Scientist: The site on muconolactone delta-isomerase from Mycetohabitans poses a mixed chemical problem. A helix presents aromatic and aliphatic side chains among charged ones, beside strands that offer hydrogen bonds and a positive charge. How does a 90-residue minibinder satisfy both surfaces?

The target sequence is: MQFLALSRLRTDRYSDEDFAPLLEDEAQRARTLYIEGSVRQIWYRGDKRGACSILEADSEPAARAMIESLPLVKAGMLELEHLVPLLPYRGFGPR

The starting binder is: SEELSPEELRLGEEIAARIRDEQSRQQLEIALDNFEKFPPSRREQLRIFIALASRHPRAPSEKLAAAMELFNATDDPARFAARVEQLFAQ

Here is the predicted structure of the unmutated complex.
């Protein structure tokens, strides 16, 4: 089952100085999630600082746990704004 | 097997160099550098990608990037192979 995750950096409360010590750990955790198939794709957002990702998980709690395992989320510096279960688009198939 | 041959790695690196899309290129580089850590089905998909892309040396960067999107979207090597063959035939 796939989920769309939208997160934002808490730039209202933290600066780049605050984020910097966690960036390598964040990147390494994201790499691990990608390798094991938990994160299928990830982008930086174009509308604000943050990330958009496609998650592969068996449930919404499992998908939330993946995002909450990120160092910036654990530190309260990255906030999960939306977590949306995705369904197959039917418009490409037979009617 | 659990390791890419030196030739497979060399070909994979040449393919990565042909991809202009930075994210797709970096994901291929991650897969090449961490091949042994991937599940068996994903390892097989990477070998298939290297083999098919090597047989299509004129495939444009956009198709190589699209093949990486297909790689990310499935854990089924046969389905991956069929879709990449179709993509490169267009």

Colleague: All structures and binding effects here are computed, and none is measured. At the start, the binder's Ile30, Asn34 and Phe38 lie against the target helix around Ile35, while its Gln27 and Asn72 flank target Tyr34. On the strands, binder Gln23 hydrogen-bonds to the backbone of Ile42, Gln27 hydrogen-bonds to Gln41, and Asp75 forms a salt bridge with Arg40.

Scientist: Does A51E, in the binder's third helix, impair binding?

Colleague: No, predicted binding is left intact. Neither alanine nor glutamate makes lasting contact with the target, so the new charge apparently has nothing to act on. The starting binder remains the working design.

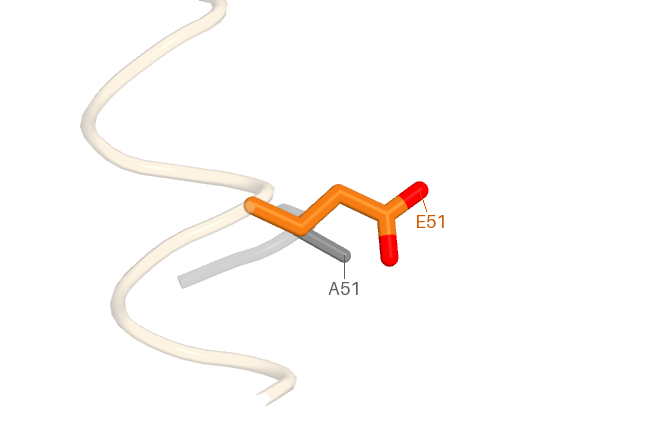
A51E, with no target residue near enough to draw; in close-ups the old side chain is gray, the new one orange and target residues blue. Only one of the repeated predictions is pictured each time, with dashes for its possible hydrogen bonds; the description keeps to bonds found in a majority of the models.

Scientist: Are I30L and K37R, together in the second helix, likely to hurt the interaction?

Colleague: No, they are predicted to help greatly. Leu30 keeps isoleucine's contacts with target Arg31 and Tyr34 but gives up Ile35. Where Lys37 only grazed Ile35, Arg37 rests against it and hydrogen-bonds to target Thr32. Arginine's longer reach and broad guanidinium group plausibly suit this mixed patch, though the credit cannot be divided. Both substitutions enter the working design.

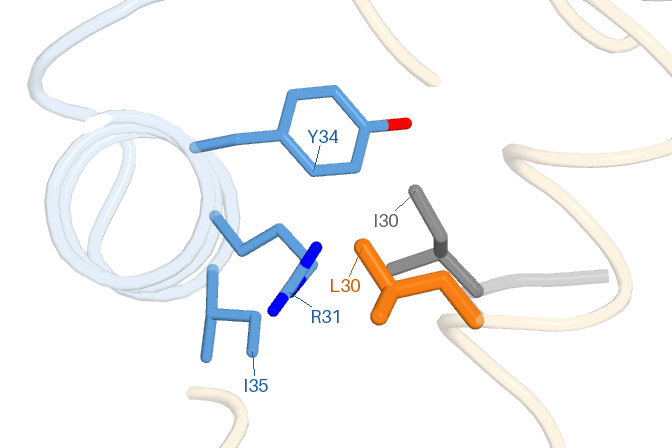
I30L beside target Arg31, Tyr34 and Ile35.

Scientist: Does binding rise after P39F, in the loop following that helix?

Colleague: No, it is predicted to fall sharply. Pro39 only brushes target Ile35 and Glu36, and with phenylalanine no reliable bound arrangement emerges. Proline restricts the backbone, so it may matter more for shaping the loop than for touching the target. It stays.

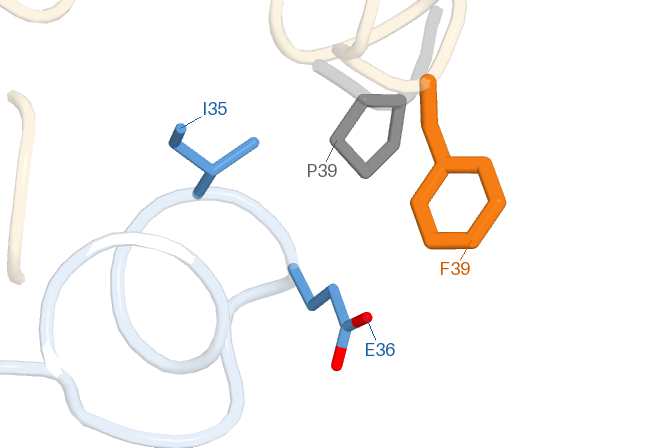
P39F laid onto the earlier pose, near target Ile35 and Glu36.

Scientist: How does F38R, in the same loop, alter the interaction?

Colleague: The predicted interaction is greatly diminished, and the binder cannot be placed with confidence. Phe38 covers target Ile35 with a nonpolar ring. A charged, flexible arginine is probably a poor replacement against that hydrocarbon surface, so Phe38 is retained.

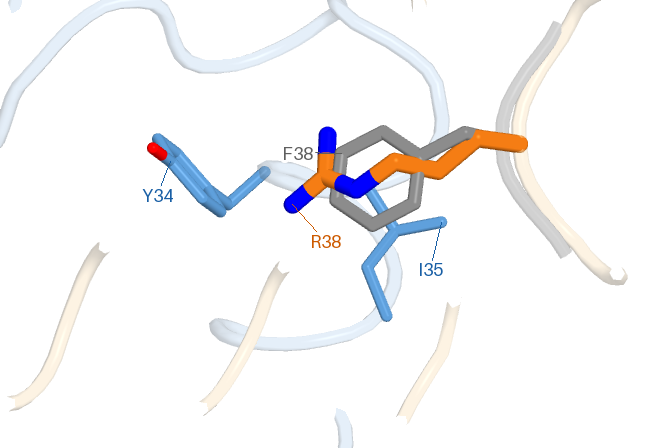
F38R laid onto the earlier pose, near target Tyr34 and Ile35.

Scientist: Is P39I combined with N72F, in the fourth helix, deleterious?

Colleague: Yes, severely so in the prediction, which finds no dependable complex. The loop again loses its proline. Meanwhile Asn72, which both touches and hydrogen-bonds to target Tyr34, becomes a bulky ring unable to make that bond. Either change could be responsible, and neither is kept.

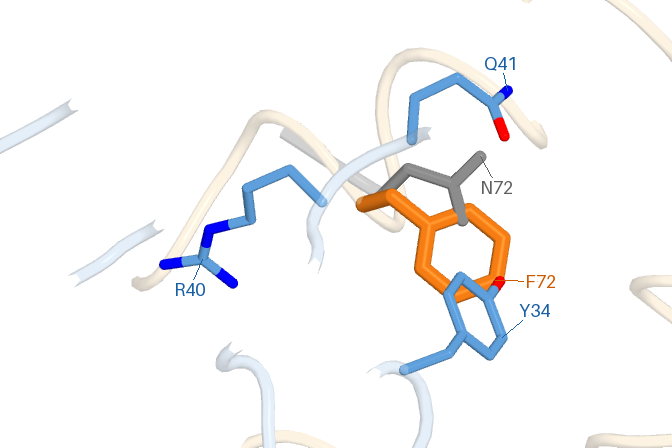
N72F laid onto the earlier pose, near target Tyr34, Arg40 and Gln41.

Scientist: How does R42A, in the third helix, stack up against the working design?

Colleague: Far behind it on predicted binding, with no well-defined placement. Binder Arg42 sits close to target Arg40, so removing a like charge might have been expected to help. That contact does not explain the result, and the arginine stays.

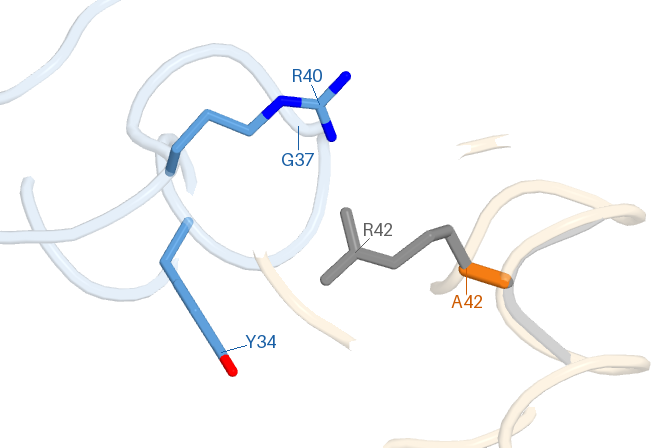
R42A laid onto the earlier pose, near target Tyr34, Gly37 and Arg40.

Scientist: Does M68L, in the fourth helix, impair binding?

Colleague: Yes, predicted binding is badly impaired. Met68 makes only glancing contact with target Tyr34, and leucine makes no stable contact. The binder also shifts, and its Gln23 and Gln27 lose hydrogen bonds to target Gln41. Perhaps the unbranched methionine fits a space that leucine cannot fill without moving the helices. Met68 is kept.

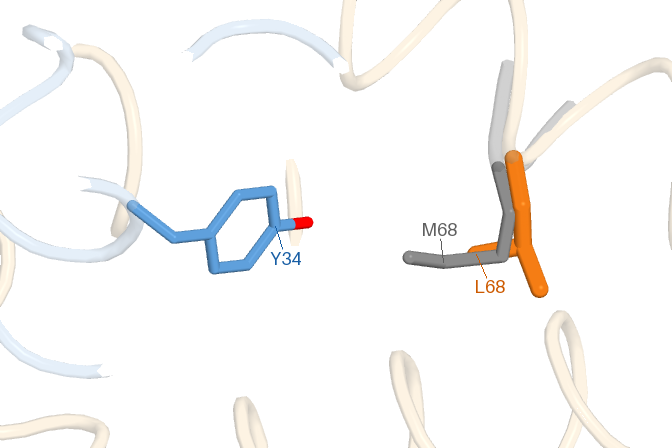
M68L beside target Tyr34.

Scientist: Is R42K likely to hurt the interaction?

Colleague: Yes, it likely hurts a great deal, and the modelled placement becomes uncertain. Lysine preserves the positive charge near target Arg40, whereas alanine removed it, yet both fare poorly. I infer that something particular to arginine matters, perhaps its shape or its hydrogen bonding within the binder. Arg42 remains.

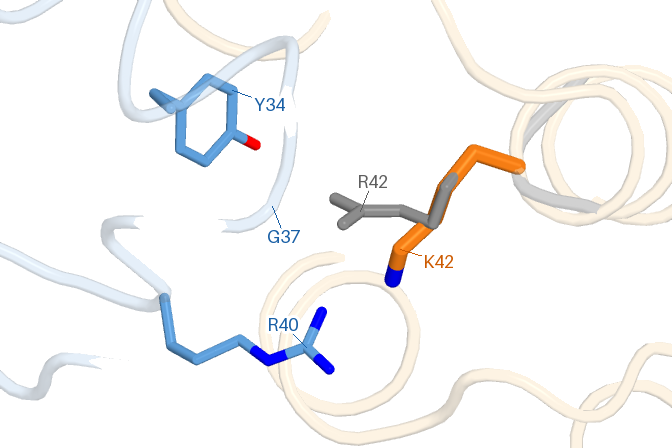
R42K laid onto the earlier pose, near target Tyr34, Gly37 and Arg40.

Scientist: Does binding rise after N34S, in the second helix?

Colleague: No, predicted binding falls steeply, leaving no trustworthy complex. Binder Asn34 lies against target Ile35, a reminder that polar side chains also supply surface for close contact. The shorter serine may leave a gap there, and it is not adopted.

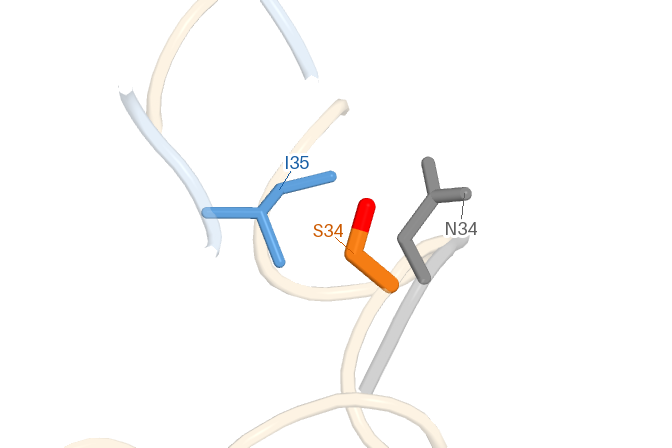
N34S laid onto the earlier pose, near target Ile35.

Scientist: How do L30F and A51D together alter the interaction?

Colleague: They leave the predicted interaction about the same. Phe30 keeps leucine's contacts with target Arg31 and Tyr34 and adds Ile35, while position 51 still has no lasting partner. Binder Phe38 gains contact with Tyr34 and Glu69 hydrogen-bonds to target Gln41, but Asn34 loses Ile35. The larger ring seems to redistribute contact without a net benefit, so the working design is unchanged.

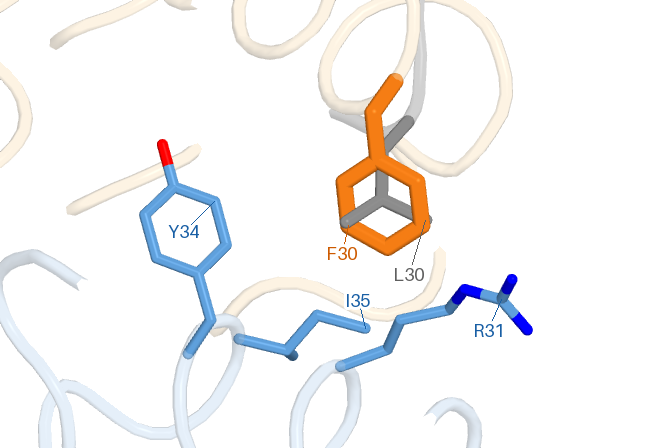
L30F beside target Arg31, Tyr34 and Ile35.

Scientist: Is Q27M, in the second helix, deleterious?

Colleague: Yes, it is predicted to be highly deleterious, with no convincing bound arrangement. Gln27 lies along target Tyr34 and hydrogen-bonds to Gln41. Methionine is similar in size but lacks the amide, which suggests that filling the space is not enough. Gln27 stays.

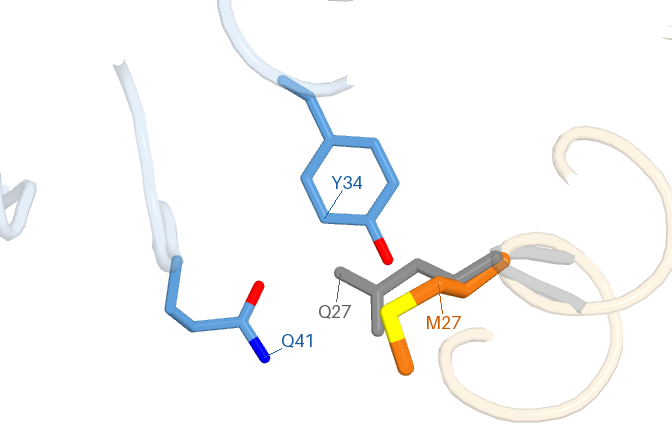
Q27M laid onto the earlier pose, near target Tyr34 and Gln41.

Scientist: Where does D75P, in the loop after the fourth helix, stand against the working design?

Colleague: Behind it on predicted binding. The salt bridge from Asp75 to target Arg40 gives way to a faint touch from proline. Binder Glu69 gains a hydrogen bond to target Gln41, but that apparently does not compensate for losing the charge pair or constraining the loop. Aspartate is retained.

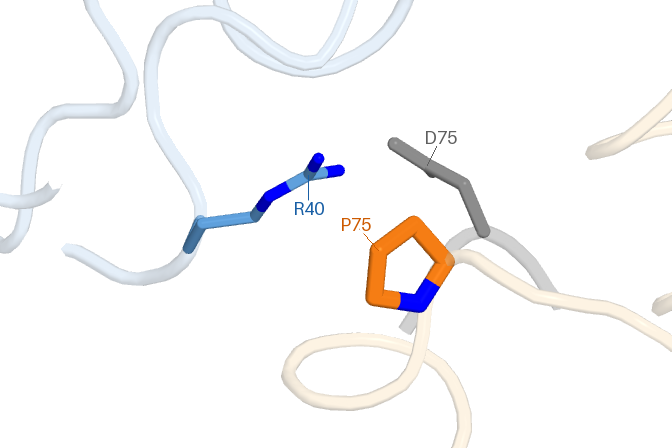
D75P beside target Arg40.

Scientist: Does D75E impair binding?

Colleague: Yes, predicted binding is impaired, although glutamate keeps the salt bridge and also lies against target Arg40. The contacts do not account for the loss. Possibly the shorter aspartate suits the loop's geometry better than either replacement, and it stays.

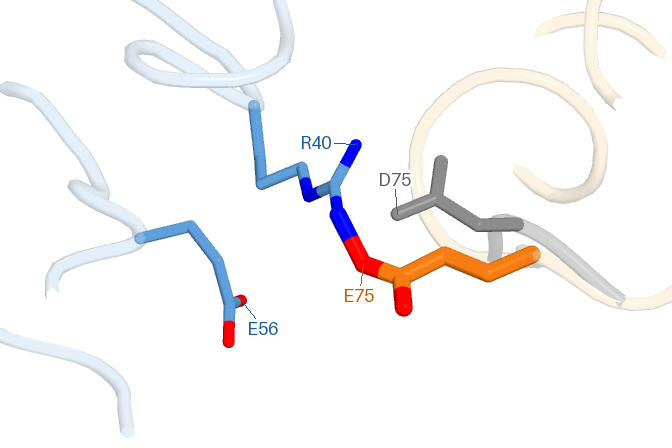
D75E beside target Arg40 and Glu56.

Scientist: Are F38Y and N72D together likely to hurt the interaction?

Colleague: Yes, they likely hurt it severely, and no secure placement is predicted. Tyrosine adds a hydroxyl to the ring that covers target Ile35, while aspartate turns the neutral amide at target Tyr34 into a charge. Either could be costly to bury, but the pair does not tell us which matters. Both are dropped.

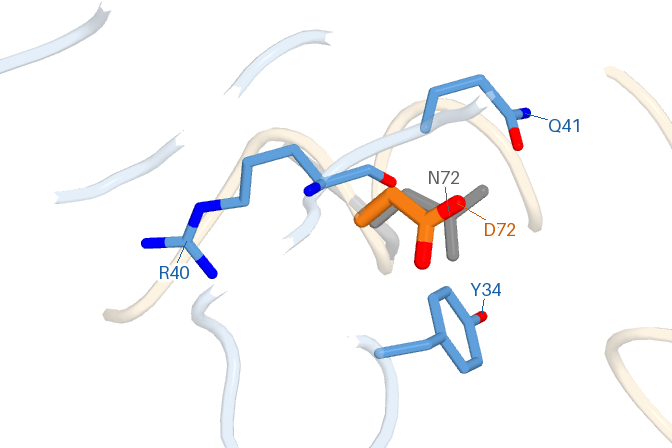
N72D laid onto the earlier pose, near target Tyr34, Arg40 and Gln41.

Scientist: Does binding rise after A73W, in the fourth helix?

Colleague: Yes, it is predicted to rise. Alanine has no persistent contact, whereas tryptophan reaches target Arg40 and Ile54 on the strands. Its broad indole plausibly suits both the arginine side chain and the nonpolar isoleucine. At target Gln41, binder Glu69 gains a hydrogen bond as Gln23 loses one. Trp73 joins Leu30 and Arg37 in the working design.

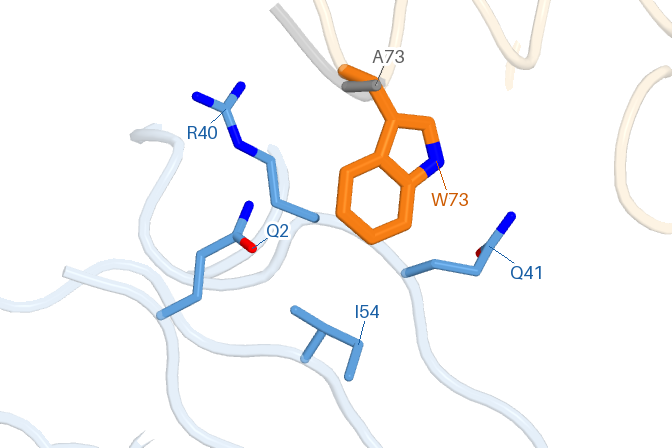
A73W beside target Gln2, Arg40, Gln41 and Ile54.

Scientist: How does L30F paired with R37N alter the interaction?

Colleague: The predicted interaction is diminished. Phe30 again adds contact with target Ile35 as binder Asn34 loses it, and Gln23 regains its bond to target Gln41. Asn37 still touches Ile35 but lacks arginine's hydrogen bond to Thr32. Since the earlier design with Phe30 came out level, suspicion falls on shortening residue 37, though that is not isolated. Neither is carried forward.

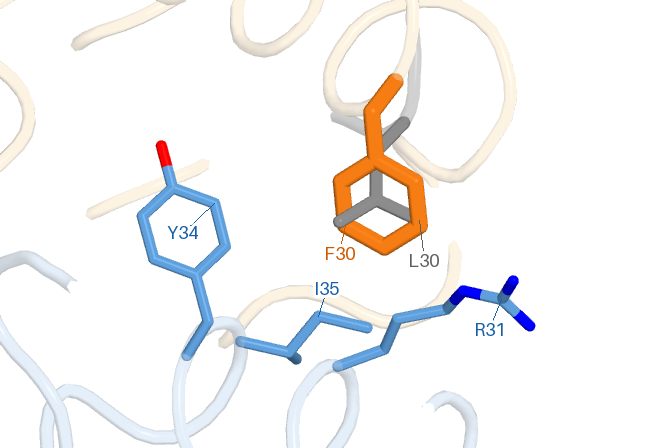
L30F beside target Arg31, Tyr34 and Ile35.

Scientist: Is L30V with E69K, in the fourth helix, deleterious?

Colleague: Yes, strongly deleterious to predicted binding. The smaller valine keeps target Tyr34 but loses Arg31. Lys69 gives up glutamate's hydrogen bond to target Gln41 and finds no stable partner. Contact is lost on both helix and strand, so the blame cannot be assigned, and both substitutions are discarded.

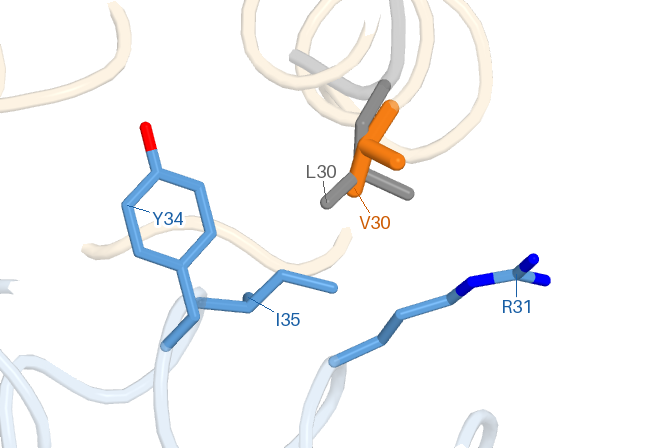
L30V beside target Arg31, Tyr34 and Ile35.

Scientist: Which design comes out best overall?

Colleague: The one carrying I30L, K37R and A73W. Its predicted binding is far better than that of the starting binder, and its interface is modelled with confidence.

Its sequence is: SEELSPEELRLGEEIAARIRDEQSRQQLELALDNFERFPPSRREQLRIFIALASRHPRAPSEKLAAAMELFNWTDDPARFAARVEQLFAQ

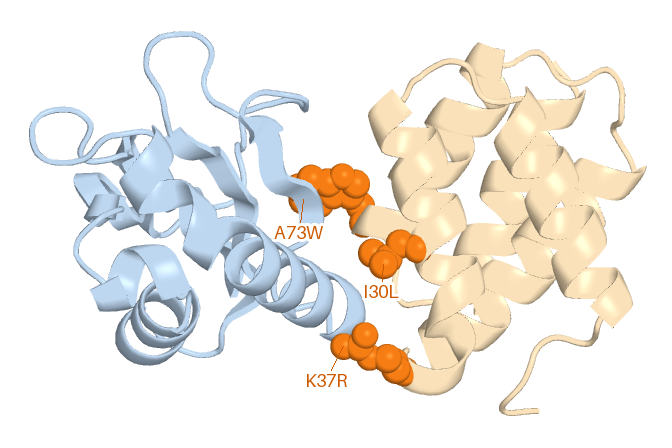
The whole final complex, with the target pale blue, the binder pale orange and side chains that differ from the start as orange spheres.

Scientist: So what does this target want from a binder?

Colleague: On the target helix, the predictions favor close coverage of Arg31, Tyr34 and Ile35. The binder supplies it with a sizeable hydrophobic residue at 30, such as leucine, along with Asn34, Phe38 and an Arg37 long enough to hydrogen-bond to Thr32. Target Tyr34 also appears to suit neutral amides at binder positions 27 and 72, although 72 is only ever changed in pairs.

On the strands, they favor polar partners: binder Gln23 for the Ile42 backbone, and Gln27 and Glu69 for Gln41. Target Arg40 takes a short acidic side chain at 75, a backbone hydrogen bond from Asn72, and a large aromatic at 73 that also reaches Ile54.

They argue against shrinking the binder's Asn34, putting a positive charge at 38 or removing the amide at 27. They also favor leaving Pro39, Arg42 and Met68 alone, however slight or unfavorable their contacts look. Position 51 tolerates an acid with no predicted gain, but near the interface even conservative substitutions such as R42K, M68L and D75E weaken predicted binding.